The target was PTS lactose/cellobiose transporter subunit IIA.

Target sequence: MNNLELSSFKIISSVGMAKSSYIEAMNAAEKGNFDLADEKIKEGEKFFSEGHEAHSGLIQQESSGDDIKLSLLLMHAEDQLMSAETIKIMAKEVIKLNNRIQNL

Starting nanobody sequence: ELQLVESGGGLVQAGGSLTVSCAASGFTFSNTLMHWSRQAPGKERELVASIVPGYPPQYADTVKGRFTISRDNAKNTLYLQMNSLKPEDTAMYYCARHDQAGLGLLYWGQGTQVTVSG

Here is the predicted structure of the unmutated complex.
Amino acid sequence: MNNLELSSFKIISSVGMAKSSYIEAMNAAEKGNFDLADEKIKEGEKFFSEGHEAHSGLIQQESSGDDIKLSLLLMHAEDQLMSAETIKIMAKEVIKLNNRIQNL
Amino acid sequence: ELQLVESGGGLVQAGGSLTVSCAASGFTFSNTLMHWSRQAPGKERELVASIVPGYPPQYADTVKGRFTISRDNAKNTLYLQMNSLKPEDTAMYYCARHDQAGLGLLYWGQGTQVTVSG
């Protein structure tokens, strides 16, 4: 088995959970449940950290002079990490806006 | 179009076994990353097991050696065989599909309850 491909699927799996948690946080805030929204942001950050650890391992490997074989699977895992960070930023803004609306 | 329907949950004694299943439709099942997650009341959601064609399944440390994920491409069905069940395994079990070739969005089923007593 290829450790690079296994690491890529671990990233994709963990980041998928993170993105789902961030979307659930936005949905909770839309319903006025801000405690649940904050809980879901933290849950998403936990799953993101699991994916980011695998990514950091790949960067360390490349920095030590080992070639990393590029593939569409690896590039997809990388773009999912960046996508999850973007969704987190937007989820936090959606929570902020819904909180302001509730306090009108 | 896309559907994931979990079934097979129920009440089981500690030390027992149970298989839950997930019937899938509306996507190409045979090449898709699938997983089982679980959530108990008051607990964080946990990724339990994942499977993608051509690679060994991945498991959470909490279930490794006790649970087996598998798929039947002819039936478009994902399975989770759970052995040596513990009360800590009590949770709602969810099947999920990853769009790993696209946007990476998850699609979730409704869940099936597994309750381990004793």
């Amino acid at each position: 088995m290829n450790n690079l491909e296994l690491s890529s699927f671990k990233i994709i799996s963990s980041v998928g959970m993170a993105k789902s948690s961030y979307i659930e946080a936005m949905n909770a805030a839309e319903k006025g449940n801000f405690d649940l929204a904050d809980e879901k942001i933290k849950e998403g950050e936990k799953f993101f950290s699991e994916g980011h650890e695998a990514h950091s391992g790949l960067i360390q490997q490349e920095s030590s002079g080992d070639d990393i074989k590029l593939s569409l699977l690896l590039m997809h895992a990388e773009d999912q990490l960046m996508s999850a960070e973007t969704i987190k930023i937007m989820a936090k803004e959606v929570i902020k806006l819904n909180n302001r609306i509730q306090n009108l | 179009e896309l559907q994931l329907v979990e079934s097979g949950g129920g009440l089981v004694q500690a030390g027992g076994s149970l298989t839950v299943s997930c019937a899938a439709s509306g996507f190409t099942f045979s090449n898709t990353l699938m997983h089982w997650s679980r959530q108990a009341p008051g607990k964080e959601r946990e990724l339990v097991a994942s499977i993608v064609p051509g690679y060994p399944p991945q498991y959470a440390d909490t279930v490794k050696g006790r649970f087996t994920i598998s798929r039947d491409n002819a039936k478009n069905t994902l399975y989770l065989q759970m052995n040596s069940l513990k009360p800590e395994d009590t949770a709602m079990y969810y099947c999920a599909r990853h769009d790993q070739a696209g946007l990476g969005l998850l699609y979730w089923g409704q869940g099936t309850q597994v309750t381990v007593s004793g």

Every structure and outcome described here was predicted by computation, and none was measured.

The variant with methionine in place of the binder's Leu33, in CDR1, behaved as a greatly improved binder in the predictions. Leucine had rested against target Phe9 and Ile12, whereas methionine kept only Phe9. Its flexible, unbranched chain may have fitted the aromatic ring better, although the contacts alone did not explain the gain. This variant became the current lead.

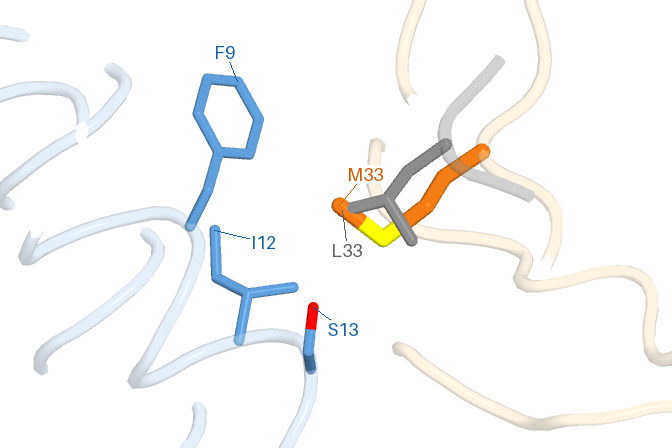
Methionine in place of Leu33 is shown near target Phe9, Ile12 and Ser13, with the old side chain gray, the new one orange and target residues blue. Only one of the repeated predictions is pictured each time, with dashes for its possible hydrogen bonds; the description keeps to bonds found in a majority of the models.

Judged against the current lead, serine in place of His35 (CDR1) and leucine in place of Ala101 (CDR3) conferred improved predicted binding. Serine gave up histidine's contact with target Ser13, while leucine grazed target Leu73 as well as His76. Binder Met33 and His98 now met Ser13 instead. Neither substitution could be credited alone, and both were carried forward.

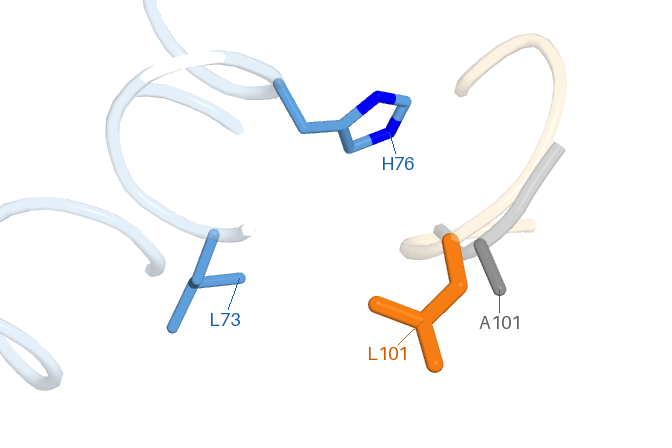
Leucine in place of Ala101 is shown near target Leu73 and His76.

With isoleucine in place of Met33 and alanine in place of Gly102 (CDR3), predicted affinity sank far below the current lead's. The variant could not be placed reliably on the target. Glycine's backbone had hydrogen-bonded to target His76 and Gln80, so an added methyl group may have disturbed that loop, though branching at position 33 was equally suspect.

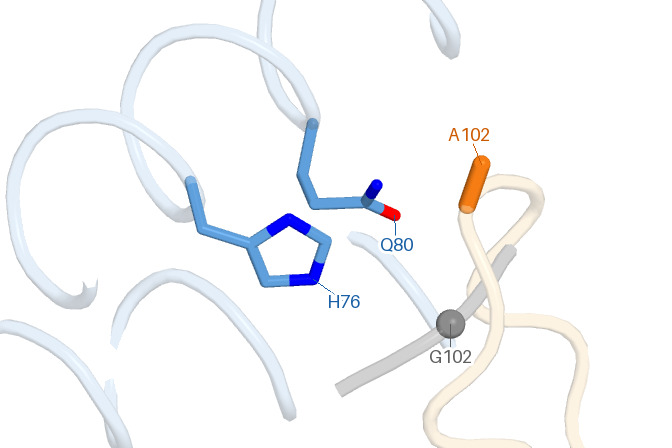
Alanine in place of Gly102 is overlaid on the earlier design's pose, near target His76 and Gln80.

The computed outcome of methionine in place of Val52, in CDR2, was no real change in binding. The longer chain kept target Phe9 and reached Leu73, but binder Tyr55 lost its hydrogen bond to target Glu5 and its contact with Leu6. Gains and losses apparently cancelled, and the current lead stood.

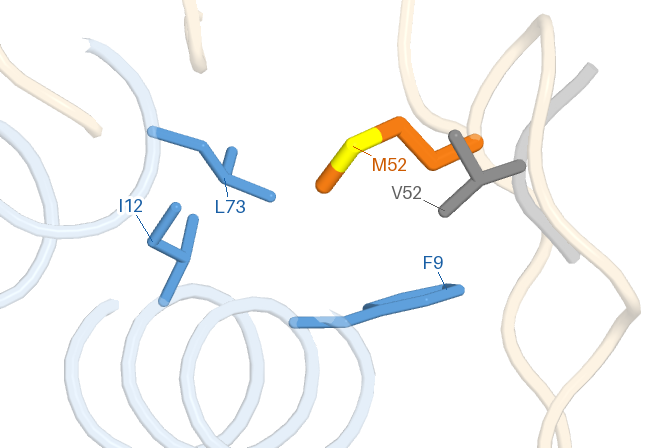
Methionine in place of Val52 is shown near target Phe9, Ile12 and Leu73.

Tyrosine in place of Pro56 (CDR2) and histidine in place of Leu101 were predicted to make a looser binder. Tyrosine lay against target Met1, where proline had only brushed Leu6. Histidine still grazed target His76 but no longer Leu73. A more polar residue may have suited that hydrophobic neighbor poorly, or CDR2 may have missed proline's rigidity.

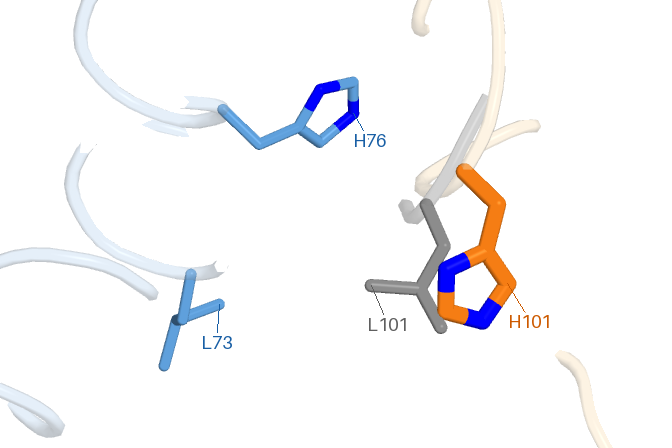
Histidine in place of Leu101 is shown near target Leu73 and His76.

The variant with tyrosine in place of Gln58 (CDR2) and serine in place of Gly104 (CDR3) was modelled as a severely compromised binder. Glutamine had hydrogen-bonded to the backbone of target Leu6, and glycine had skimmed target Gly16, Lys19 and Gln80. No dependable complex emerged to show which substitution was responsible.

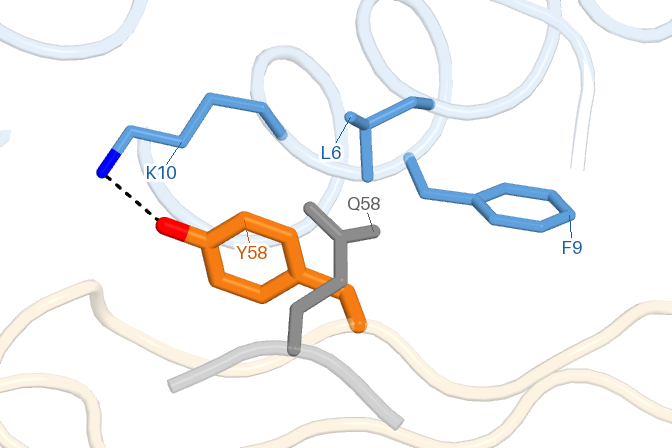
Tyrosine in place of Gln58 is shown near target Leu6, Phe9 and Lys10.

Relative to the current lead, lysine in place of Gly102 and isoleucine in place of Leu105, both in CDR3, conferred sharply diminished predicted binding. Position 102 lost its backbone hydrogen bonds to target His76 and Gln80, and position 105 shifted from target Lys19 to Ile23. As with alanine earlier, a side chain at 102 may have prevented the close approach that glycine allowed.

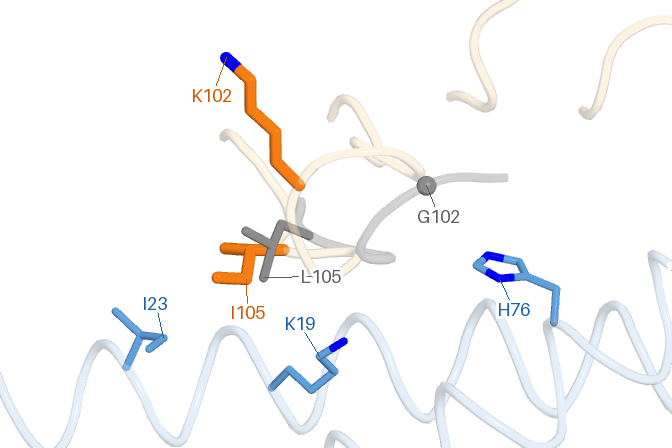
Lysine in place of Gly102 and isoleucine in place of Leu105 are shown near target Lys19, Ile23 and His76.

With glycine in place of His98 and glutamine in place of Leu103, also in CDR3, expected affinity fell far below the current lead's. Histidine had contacted target Ser13, and leucine's backbone had hydrogen-bonded to target Lys19. Glycine may have loosened the loop, but without a trustworthy bound structure the cause remained open.

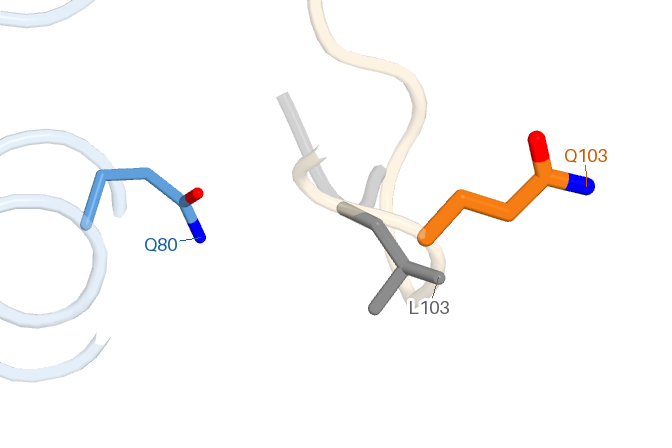
Glutamine in place of Leu103 is shown near target Gln80.

The predicted outcome of asparagine in place of Gly104 was essentially unchanged binding. Where glycine had made only glancing contact, asparagine hydrogen-bonded to target Gln80 and the backbone of Ile12. However, binder Gly102 lost its own bond to Gln80, and binder Leu105 left target Lys19. New interactions seemed merely to replace old ones, and the substitution was not kept.

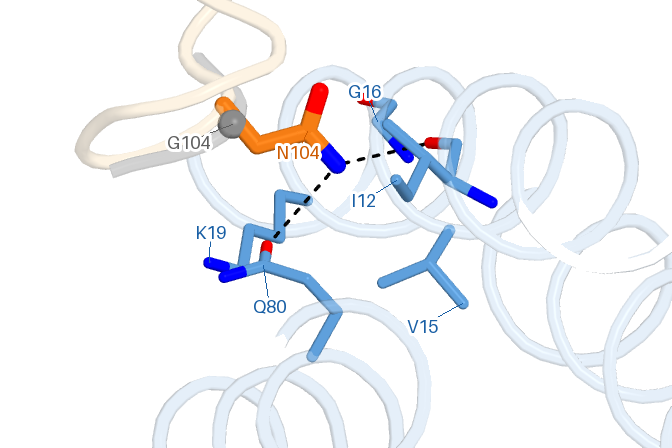
Asparagine in place of Gly104 is shown near target Ile12, Gly16, Lys19 and Gln80.

Methionine in place of Val52 and phenylalanine in place of Gln100 (CDR3) were expected to make the binder looser. Phenylalanine kept the backbone hydrogen bond to target His76 and added contacts with Phe9, Ile12 and Leu73, while binder Tyr55 again lost its bond to target Glu5. Because Met52 alone had been neutral, phenylalanine was the likelier liability despite its extra contacts.

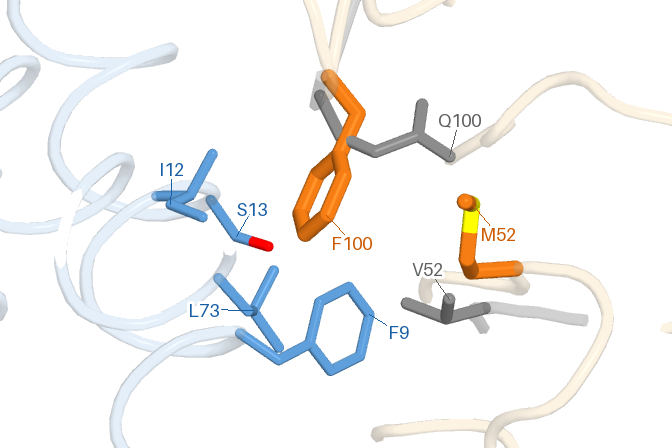
Methionine in place of Val52 and phenylalanine in place of Gln100 are shown near target Phe9, Ile12, Ser13 and Leu73.

The variant with asparagine in place of Tyr55 (CDR2) and glutamine in place of Gly102 behaved as a badly compromised binder in the predictions. No bound arrangement was convincing. Tyrosine had covered target Glu5, Leu6 and Phe9, a surface probably too broad for asparagine, and the backbone bonds of binder Gly102 were again at risk.

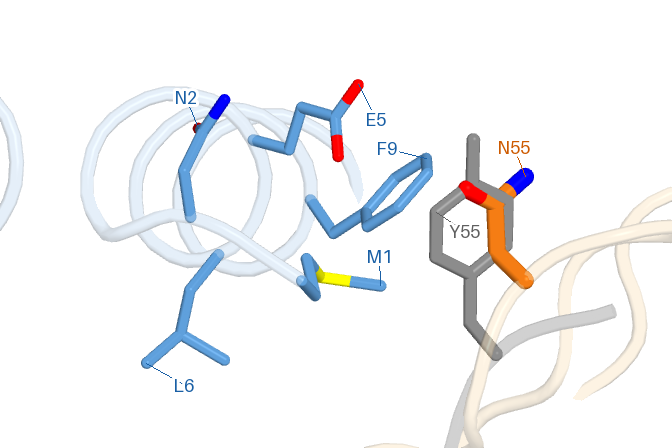
Asparagine in place of Tyr55 is shown near target Met1, Glu5, Leu6 and Phe9.

Judged against the current lead, histidine in place of Ser35 and methionine in place of Val52 conferred improved predicted binding. The restored histidine reached target Ser13, which serine had not, and methionine bridged target Phe9 and Leu73. Since Met52 alone had changed little, histidine appeared to supply the benefit in this setting, perhaps by filling space over Ser13. Both substitutions entered the current lead.

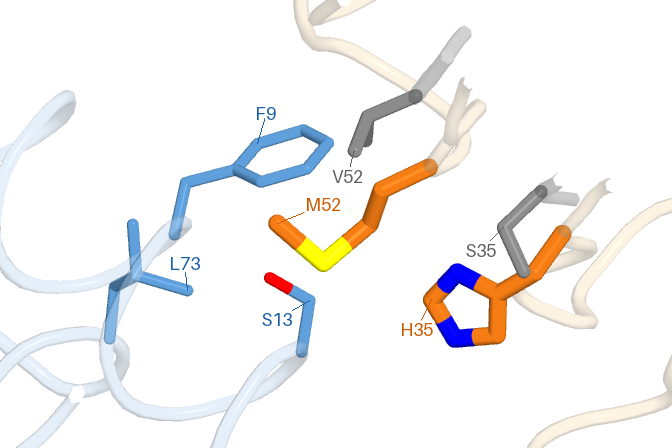
Histidine in place of Ser35 and methionine in place of Val52 are shown near target Phe9, Ser13 and Leu73.

With leucine in place of Met33 and phenylalanine in place of Gln100, modelled affinity dropped far below the current lead's. Methionine had spanned target Phe9, Ile12 and Ser13, but leucine reached only Phe9. Phenylalanine lay against target Ile12 and His76 and retained the backbone bond. Earlier variants had cast doubt on both residues, so both may have contributed.

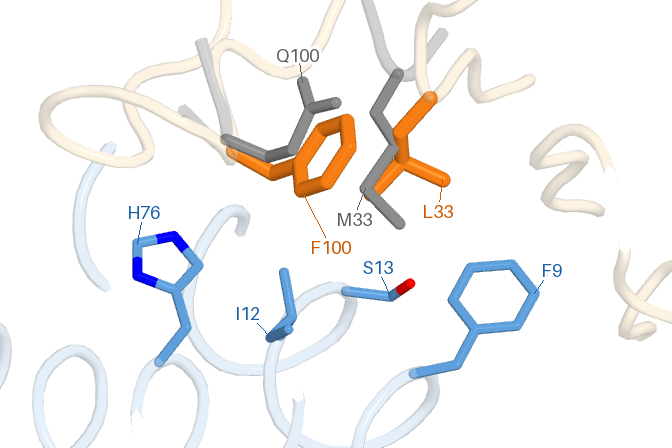
Leucine in place of Met33 and phenylalanine in place of Gln100 are shown near target Phe9, Ile12, Ser13 and His76.

The computed outcome of valine in place of both Pro56 and Gln58 was a large loss of binding. Position 56 still touched target Met1, while position 58 kept target Phe9 and exchanged Met1 for Lys10. Farther away, binder His98 left target Ile12 and binder Gln100 lost its bond to target His76, suggesting that the branched residues altered how the nanobody sat.

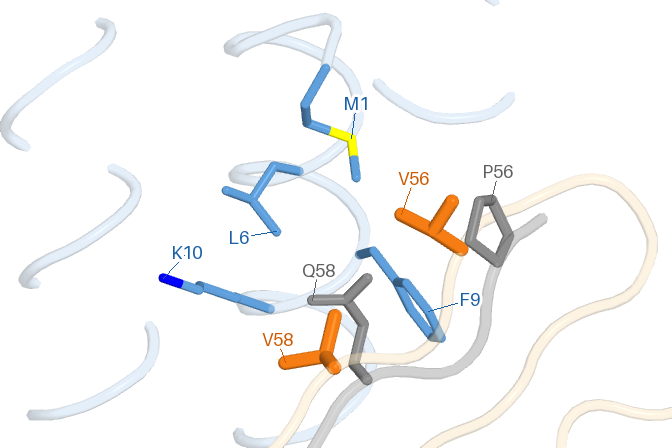
Valines in place of Pro56 and Gln58 are shown near target Met1, Leu6, Phe9 and Lys10.

Isoleucine in place of both Met52 and Leu106 (CDR3) was predicted to make a much looser binder. Position 52 lost target Leu73, and binder His35 lost target Ser13. Position 106 kept target Gly16, Met17 and Ser20. Because the similarly branched valine had been tolerated at 52, a poor fit of Ile106 against the target helix was plausible, though not isolated.

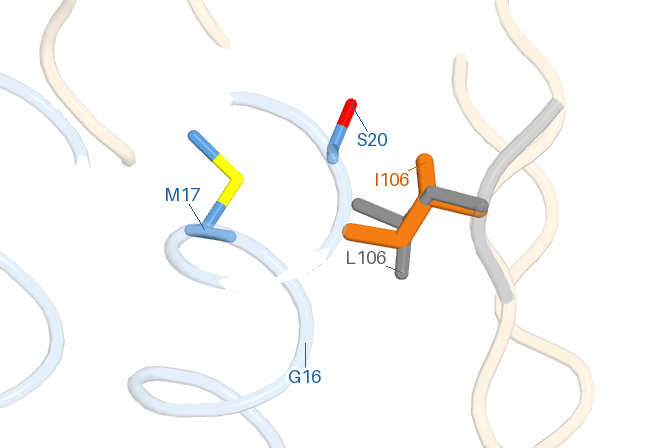
Isoleucine in place of Leu106 is shown near target Gly16, Met17 and Ser20.

The variant with phenylalanine in place of Ile51, in CDR2, was modelled as a compromised binder. Isoleucine had scarcely reached target Phe9, and phenylalanine made no consistent contact. The effect was probably indirect, with the bulkier ring disturbing the nanobody's own packing; binder Gln100 also lost its bond to target His76.

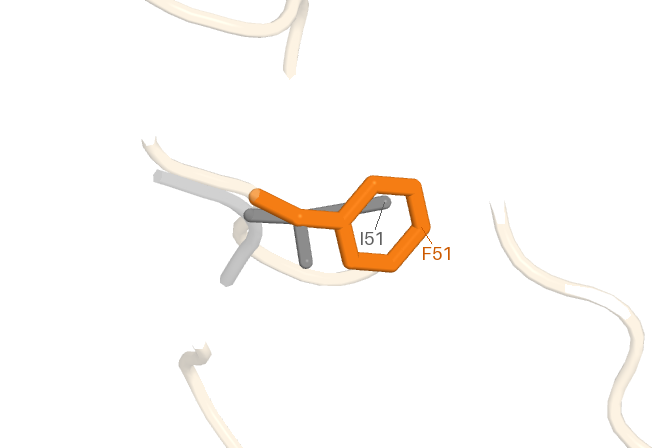
Phenylalanine in place of Ile51 is shown, with no target residue near enough to be drawn.

Compared with the current lead, tyrosine in place of Ser50, in CDR2, conferred greatly diminished predicted binding. Tyrosine kept target Phe9 and added Ser13, but binder Met33 lost both of those contacts and binder Met52 lost target Leu73. The large ring appeared to crowd out its neighbors.

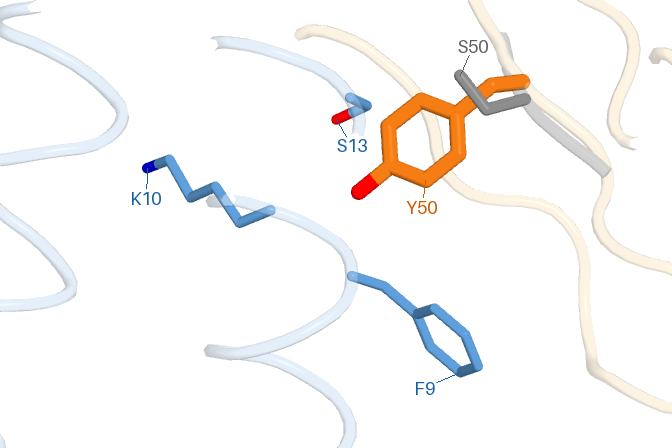
Tyrosine in place of Ser50 is shown near target Phe9, Lys10 and Ser13.

The best design overall carried methionine in place of Leu33, methionine in place of Val52 and leucine in place of Ala101, with His35 restored. It was predicted to bind far better than the starting nanobody, through a confidently modelled interface.

Final sequence: ELQLVESGGGLVQAGGSLTVSCAASGFTFSNTMMHWSRQAPGKERELVASIMPGYPPQYADTVKGRFTISRDNAKNTLYLQMNSLKPEDTAMYYCARHDQLGLGLLYWGQGTQVTVSG

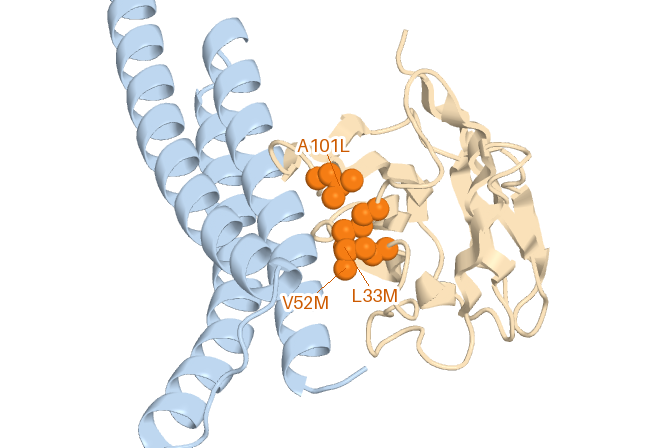
The final complex is shown with the target pale blue, the binder pale orange and the side chains that differ from the start as orange spheres.

The predictions favored a binder that surrounded target Phe9 and its neighbors with flexible methionine at position 33, histidine at 35, small serine at 50 and aromatic tyrosine at 55. Position 52 accepted methionine or valine. In CDR3, they favored backbone hydrogen bonds to target His76 and Lys19 and, on the evidence of paired substitutions, leucine at 101, glycine at 102 and leucine at 106. The binder's framework, never varied, supplied salt bridges from Glu44 to target Lys46 and from Arg45 to target Glu24 and Glu43, while binder Leu47 and Trp108 covered target Met17.

The predictions disfavored leucine at 33 and large aromatic residues at 50, 51 and probably 100. Every variant that replaced binder Pro56, Gln58 or Gly102 also fared worse, although each carried a second substitution. Added contacts were no advantage in themselves when they came at the expense of existing ones.